# Nanobody mutations at a strand-rich site on a DUF1934 protein

The target, a DUF1934 domain-containing protein from Bacillota, presents strands and loops on which hydrophobic side chains lie among acids and amides. A binder must cover the greasy surface without stripping water from polar groups that it cannot pair.

Target sequence: MTQFIVLKDKISDQKIYEGEGTISFEGKEKKKIAFHDKQASYIYKLYKDHCEIISESEMKVCLSLYPCQKGAGTIETPFGVIDVTTQTQKYEISEYLIELAYTLSLQGDEQLFHFGLELIEKE

Starting nanobody (VHH): ELQLVESGGGLVQAGGSLTVSCAASGRSISLFELGWSRQAPGKERELVAGIGLDGVTKYADSVKGRFTISRDNAKNTLYLQMNSLKPEDTAMYYCAASRNIGGLSRELSNYQYWGQGTQVTVSG

The two are predicted to dock like this:
């Protein structure tokens, strides 16, 4: 089914995406949210005990996030695959909001990310 | 907090070359997408070059083939080599950094960190 969604960078308070998204289910607790624009495609896969975030433009970023613990990811580039680690600080999943805050680490360098994905009912 | 300071601007004759640099401090640039923008008098700011985490580059059509963006993560520095300069390249040049690591953006709003700028003036 399709639904209106908003992806926001909560650190900068910028909207990353606003528009239609495709929502699908695999069982009761396996939810997939997919959307794309001219620049990139995004997939959020919500499992019972973790989630995966997949985004792709010139590079494909795949992250696994586990509540309050370390996870892993990859950045696939034209020059090869870069392995990264994650540490999740905020993990809130509801029927209408996915809020994730995590630190991404590469070779001793770290960066905090904080995104909110809002699912909005159409009237 | 990431801070960006440009240098190397100046006066150059048309057809000449100039390299501008952007020194970063406070944080490593290794997990940032980086870019150069410019703003000429009376015009809107425009992105002219971008470079990703791994060195993938994009250029505005107006500078393609003349400008080269590069990054040196070990020195925490971004560069723009400008060749075959034209009077229309006259502008304040700003370096920028984006926390988005998924791909290069042509949108100014996707860059969260900005320097104060360095003036490049190309005389005919």
């Amino acid at each position: 089914m399709t639904q209106f969604i908003v992806l926001k960078d909560k650190i900068s308070d910028q909207k990353i995406y606003e528009g239609e998204g495709t929502i699908s289910f695999e069982g009761k607790e396996k939810k997939k949210i997919a959307f794309h624009d001219k620049q990139a495609s995004y997939i959020y896969k919500l499992y019972k005990d973790h989630c995966e975030i997949i985004s792709e433009s010139e590079m494909k970023v795949c992250l696994s996030l586990y509540p309050c613990q370390k996870g892993a990811g990859t950045i696939e580039t034209p020059f090869g695959v870069i392995d990264v680690t994650t540490q999740t600080q905020k993990y809130e999943i509801s029927e209408y909001l996915i809020e994730l805050a995590y630190t991404l680490s590469l070779q001793g360098d770290e960066q905090l990310f904080h995104f909110g994905l809002e699912l909005i009912e159409k009237e | 907090e990431l801070q960006l300071v440009e240098s190397g601007g100046g006066l150059v004759q048309a057809g000449g070359s100039l390299t501008v640099s952007c020194a970063a401090s406070g944080r490593s640039i290794s997990l940032f997408e980086l870019g150069w923008s410019r703003q000429a008098p009376g015009k809107e700011r425009e992105l002219v070059a971008g470079i990703g985490l791994d060195g993938v580059t994009k250029y505005a059509d107006s500078v393609k083939g003349r400008f080269t963006i590069s990054r040196d993560n070990a020195k925490n520095t971004l560069y723009l080599q400008m060749n075959s300069l034209k009077p229309e390249d006259t502008a304040m040049y700003y370096c920028a950094a984006s926390r988005n690591i998924g791909g290069l953006s042509r949108e100014l709003s996707n860059y969260q960190y900005w320097g104060q700028g360095t003036q490049v003036t190309v005389s005919g």

All structures and outcomes here are computed, and none is confirmed by experiment. Numbering runs sequentially along each chain rather than by an antibody scheme. Residues belong to the nanobody unless marked as the target's. Each mutant is built on the current lead, initially the starting sequence.

## E107→I

It seems that E107→I is strongly unfavorable to predicted binding. In CDR3, E107 only grazes target Q39, yet the mutant has no reliable pose. So slight a contact does not explain the loss.

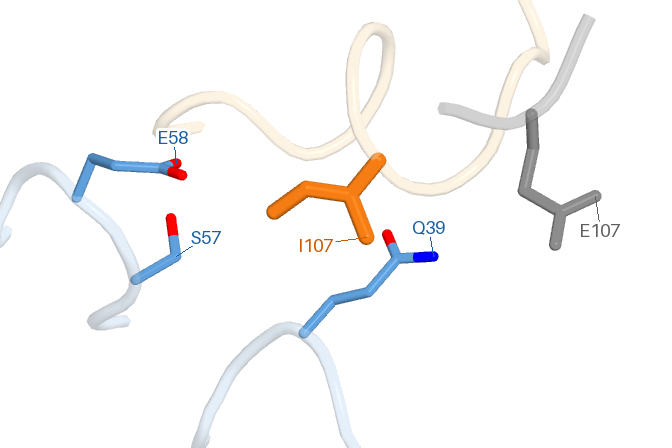
E107→I laid onto the earlier pose, with the old side chain gray, the new one orange, and target Q39, S57 and E58 blue. The close-ups each come from a single predicted structure, whose polar contacts are dashed; a bond that most other predictions lack is treated as absent in the text.

## S30→L

Against the current lead, S30→L is predicted to bind far worse. S30 in CDR1 hydrogen-bonds to target D109, and the mutant cannot be placed with confidence. Leucine has no hydroxyl, and its greasy bulk probably suits that acidic neighbor poorly.

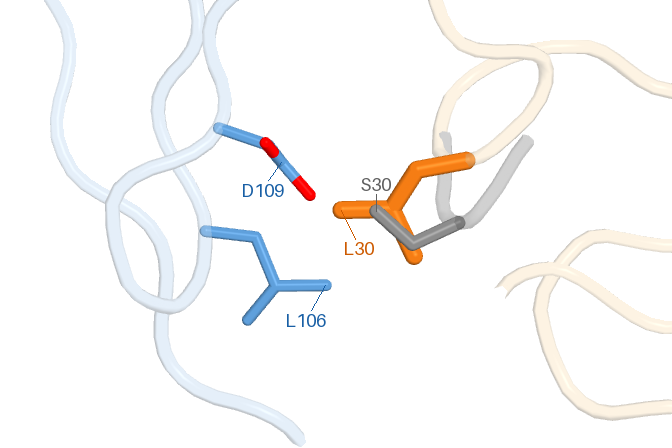
S30→L beside target L106 and D109.

## D54→A

When D54→A is introduced, predicted binding improves, and this mutant becomes the current lead. D54 in CDR2 hydrogen-bonds to target T77 and rests against target T77 and F79. Alanine keeps only the T77 packing. Elsewhere, V56 gains contact with target M59, while R99 loses a hydrogen bond to the target L112 backbone. Removing a charge from a largely hydrophobic patch plausibly outweighs the lost bonds.

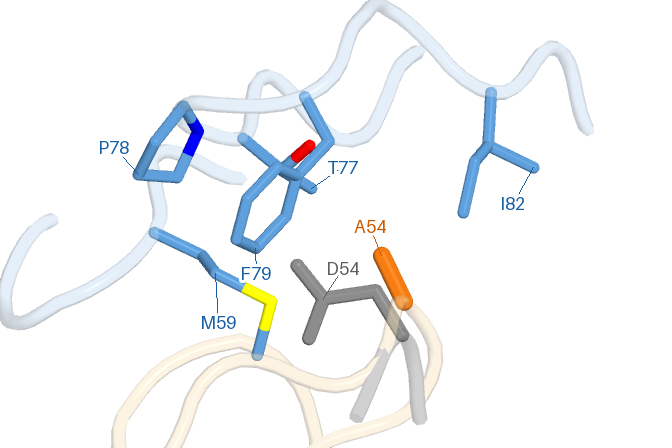
D54→A near target M59, T77, P78, F79 and I82.

## I101→Q

With I101→Q, the nanobody is expected to bind much less readily. I101 in CDR3 lies against target F113, whereas the glutamine mutant finds no dependable pose. A polar amide is probably a poor substitute for hydrocarbon beside this ring.

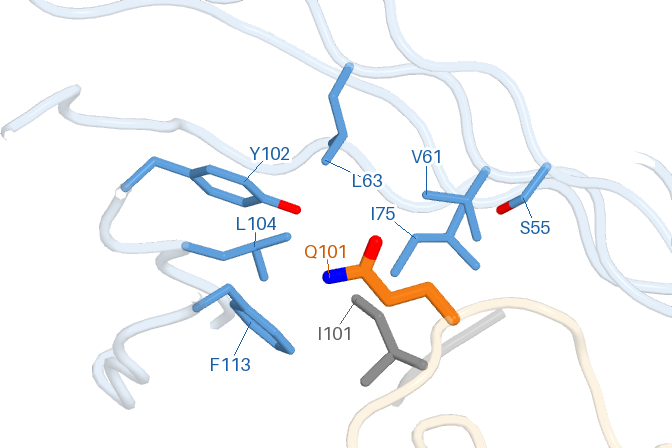
I101→Q among target residues including V61, I75 and F113.

## A54→L/G103→S

In a word, the prediction for A54→L/G103→S is neutral. Leucine reaches beyond target T77 to G80 and I82, while CDR3 position 103 only skims the target as either glycine or serine. The added packing brings no net benefit, though the two mutations could offset each other. Neither is carried forward.

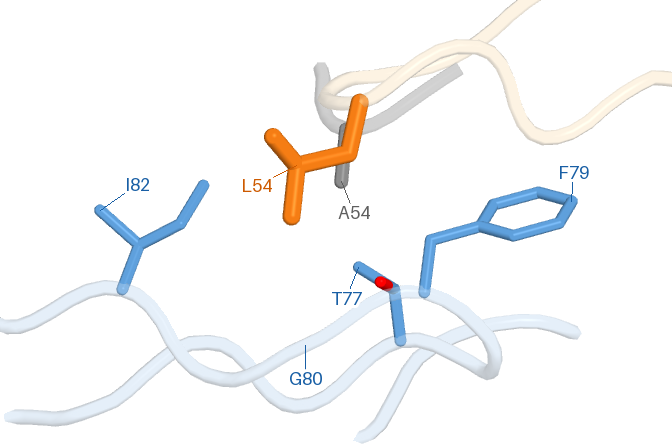
A54→L beside target T77, F79, G80 and I82.

## L31→R

Placed in the current lead, L31→R appears highly unfavorable to modelled binding. L31 in CDR1 nestles against target L104, L106, D109, E110 and Q111, and its backbone hydrogen-bonds to that glutamine. Arginine yields no trustworthy pose. Despite the nearby acids, the two target leucines probably make this a poor place for a long, charged side chain.

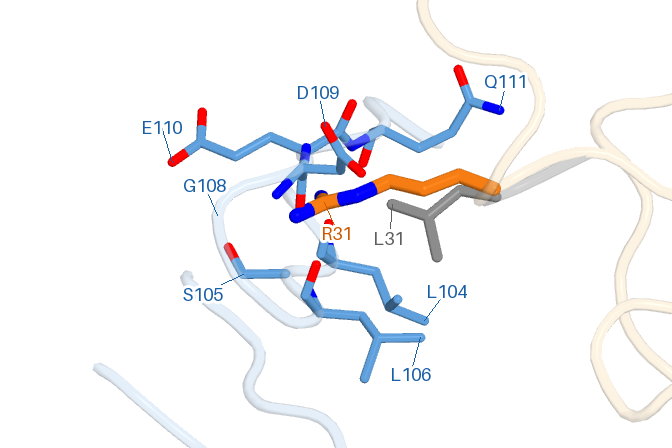
L31→R laid onto the earlier pose, near target L104, L106, D109, E110 and Q111.

## R27→W/R99→N

The computed binding of R27→W/R99→N is judged far worse than the current lead's. R27 in CDR1 hydrogen-bonds to target Q111 and the target E110 backbone. R99 in CDR3 forms a salt bridge with target D9 and leans on target I11 and Q111. The mutant has no convincing pose, and the blame cannot be divided between its mutations.

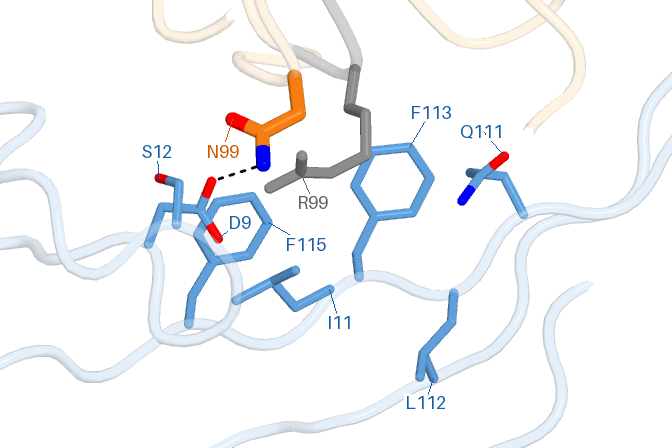
R99→N near target D9, I11 and Q111.

## L31→I

When L31→I enters the current lead, predicted binding weakens sharply. Leucine's fit against target L104, L106 and their neighbors gives way to an uncertain pose. Isoleucine has the same size and similar hydrophobicity but branches closer to the backbone, which suggests that shape matters here.

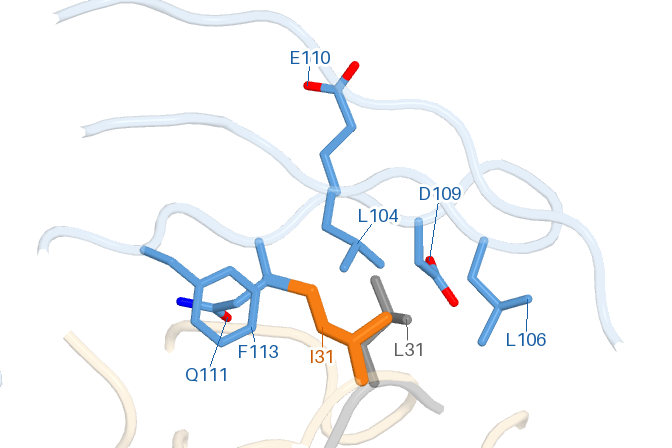
L31→I near target L104, L106, Q111 and F113.

## G52→T/R99→V

Carrying G52→T/R99→V, the nanobody is predicted to bind far more readily, and it becomes the current lead. In CDR2, threonine packs against target M59, which glycine hardly reaches. Valine gives up arginine's salt bridge and instead lies against target D9, F113 and F115. N100 gains contacts with target I16 and Y42, while CDR1 loses hydrogen bonds to target D109 and E110. This mutant alone cannot show which mutation helps.

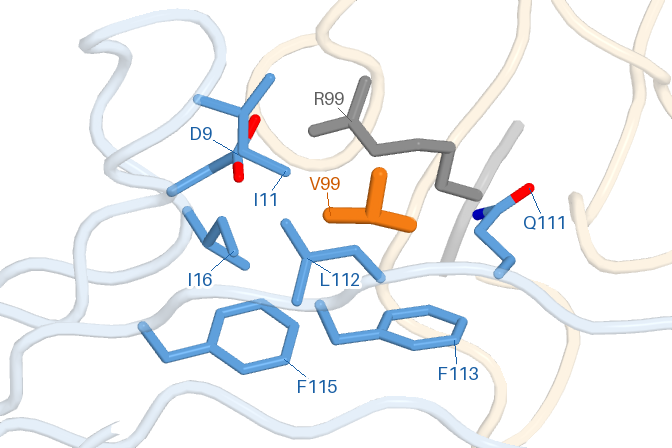
R99→V near target D9, I11, F113 and F115.

## G102→Y

The short verdict on G102→Y is much worse predicted binding. G102 in CDR3 makes a backbone-to-backbone hydrogen bond with target S57. Tyrosine still bonds to that serine and adds packing against target Y42, I53, S55 and V61, but L31, I101 and Q112 each lose packing. Accommodating the ring may shift the rest of the interface.

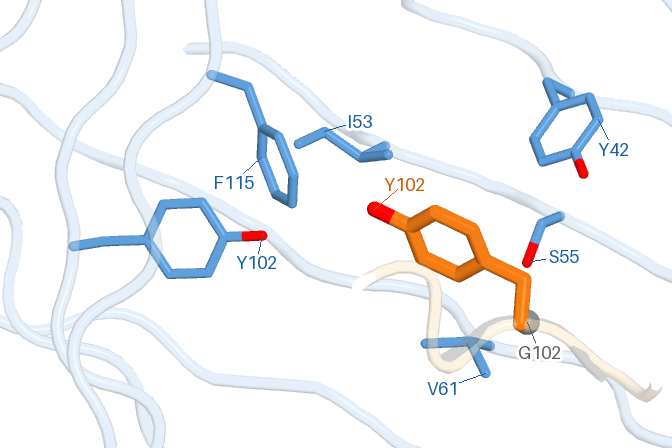
G102→Y among target Y42, I53, S55 and V61.

## G55→V

G55→V seems inconsequential for predicted binding and is not kept. Glycine and valine both merely brush target F79 from CDR2, so the added side chain apparently has little to engage.

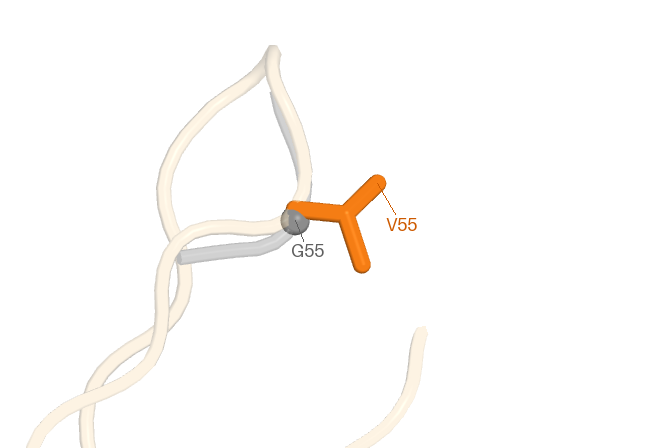
G55→V, with no target residue close enough to draw.

## V99→R

Compared with the current lead, V99→R is predicted to bind better, and it takes over as lead. Arginine exchanges valine's contacts for packing against target I11 and Q111, without its earlier salt bridge. R27 and S28 regain hydrogen bonds to the target's D109–Q111 stretch, which may contribute. This reversion also isolates G52→T as the source of the earlier pair's gain.

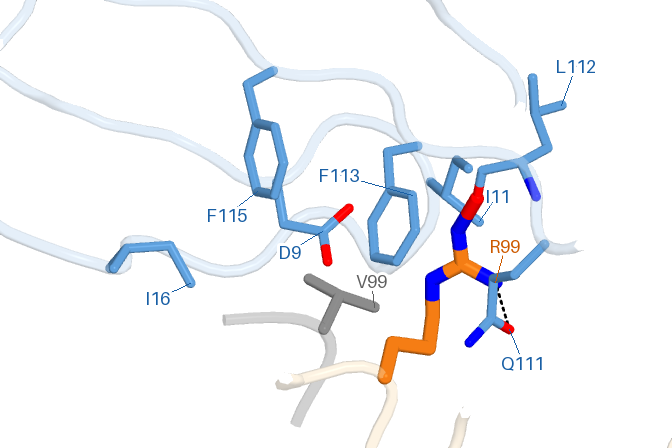
V99→R near target D9, I11, Q111 and F113.

## V56→T/N110→S

Introducing V56→T/N110→S greatly weakens modelled binding. V56 in CDR2 sits against target E58, M59 and P78, whereas threonine only grazes target P78 and F79. In CDR3, position 110 loses a faint contact with target Q14. The salt bridge to target E58 also passes from R106 to K58. Lost packing at 56 is a plausible cause, but it is not isolated.

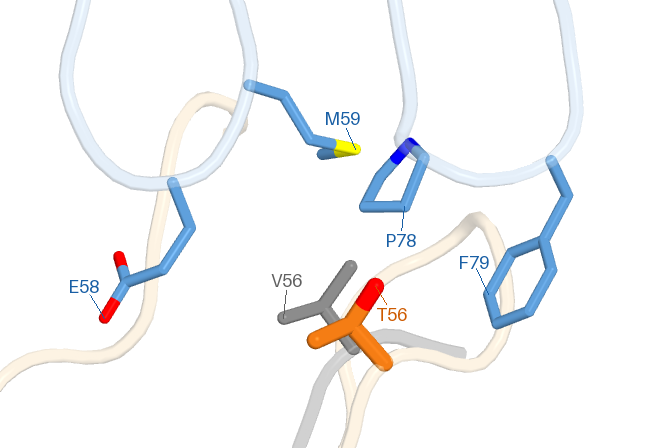
V56→T beside target E58, M59, P78 and F79.

## T52→V/V56→I

With T52→V/V56→I, the nanobody is expected to bind far less readily. Both new side chains still meet target M59, and isoleucine keeps target P78 but loses E58. L53 leaves target I75, and nanobody L104 loses its backbone hydrogen bond to target E58. The patch may need a precise fit more than extra hydrophobicity, though either mutation could be responsible.

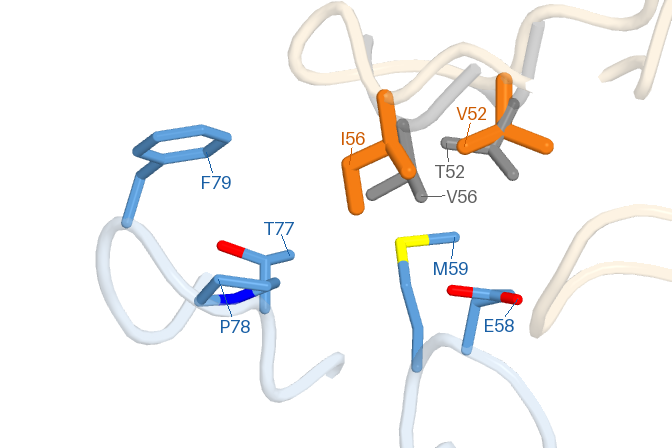
T52→V/V56→I near target E58, M59 and P78.

## T52→S/R106→M

Put briefly, the prediction for T52→S/R106→M is far worse. Serine preserves contact with target M59. R106 in CDR3 rests on target Q39 and forms a salt bridge with target E58, while methionine makes no lasting contact. Losing that charge pair may matter even though K58 picks up the acid, but the smaller residue at 52 could also contribute.

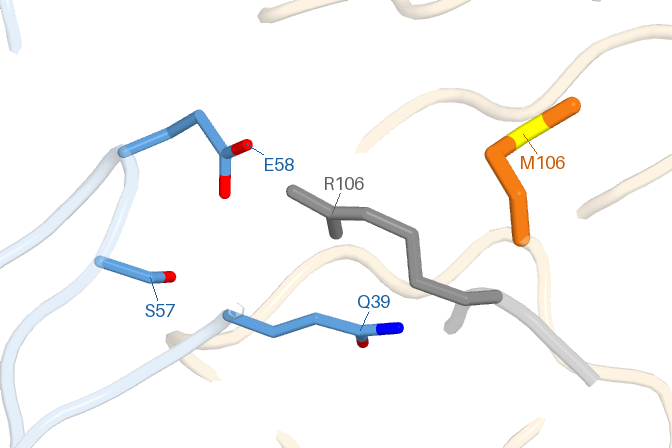
R106→M near target Q39, S57 and E58.

## L53→M/L104→S

In the current lead, L53→M/L104→S appears unfavorable to computed binding. In CDR2, methionine keeps leucine's contact with target I75 and adds target M59. In CDR3, serine trades leucine's packing and backbone bond at target E58 for packing and a hydrogen bond at target Q39. V56 and I101 lose their holds on target M59 and V61, respectively. These losses may outweigh the gains, with neither mutation singled out.

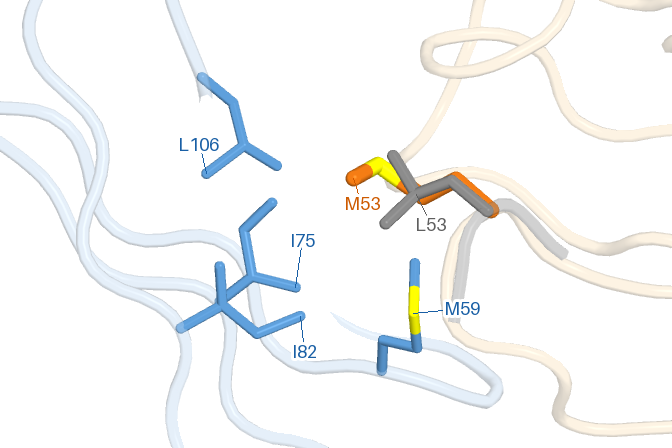
L53→M among target M59, I75, I82 and L106.

## L31→F

Set against the current lead, L31→F is predicted to bind far worse. Phenylalanine retains leucine's contacts and adds target S105, but R27 and S28 lose hydrogen bonds and R99 no longer packs against target Q111. The larger ring probably displaces its neighbors, consistent with a position sensitive to shape.

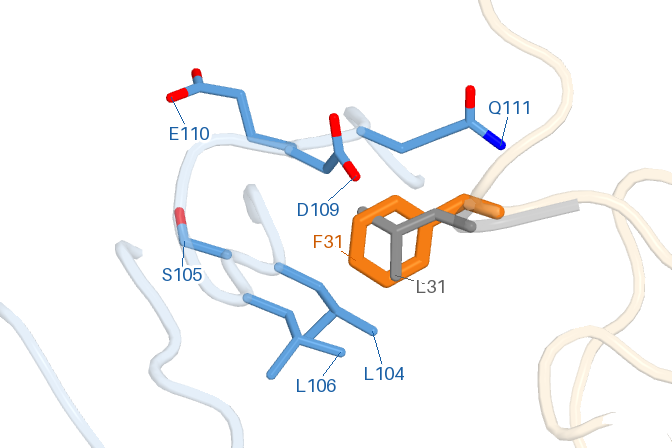
L31→F beside target L104, S105, L106, D109, E110 and Q111.

## What this target wants from a binder

The best-ranked design carries G52→T/D54→A. It has a confidently modelled interface and is predicted to bind far better than the start.

Final sequence: ELQLVESGGGLVQAGGSLTVSCAASGRSISLFELGWSRQAPGKERELVAGITLAGVTKYADSVKGRFTISRDNAKNTLYLQMNSLKPEDTAMYYCAASRNIGGLSRELSNYQYWGQGTQVTVSG

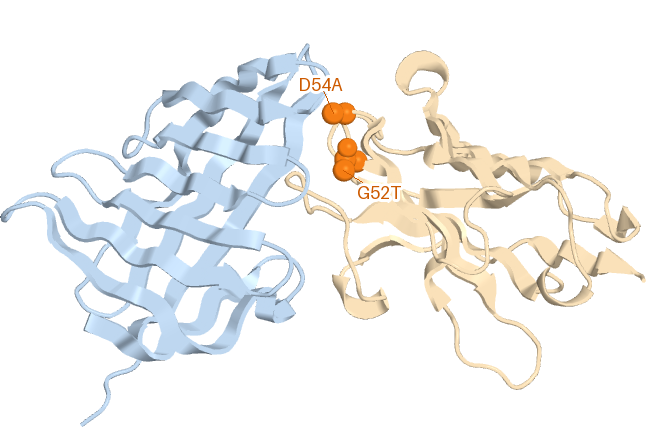
The final complex, with the target pale blue, the nanobody pale orange and the side chains that differ from the start as orange spheres.

The predictions favor closely fitted hydrophobic contacts bordered by polar ones. In CDR1, that means leucine at 31 against target L104 and L106, with R27, S28 and S30 supplying hydrogen bonds to the target's D109–Q111 stretch. In CDR2, it means threonine at 52 against target M59 and an uncharged residue at 54, where alanine suffices. In CDR3, it means arginine over valine at 99, hydrophobic I101 against target V61 and F113, and glycine at 102 bonding to the target backbone. L53, V56, L104 and R106 also look worth keeping, although that evidence comes from paired mutations.

The predictions disfavor reshaping L31, making position 101 polar, adding bulk at 30 or 102, and replacing E107 with isoleucine. A larger side chain can touch more of this target and still lower predicted binding, so the contacts its neighbors lose deserve as much attention as those it gains.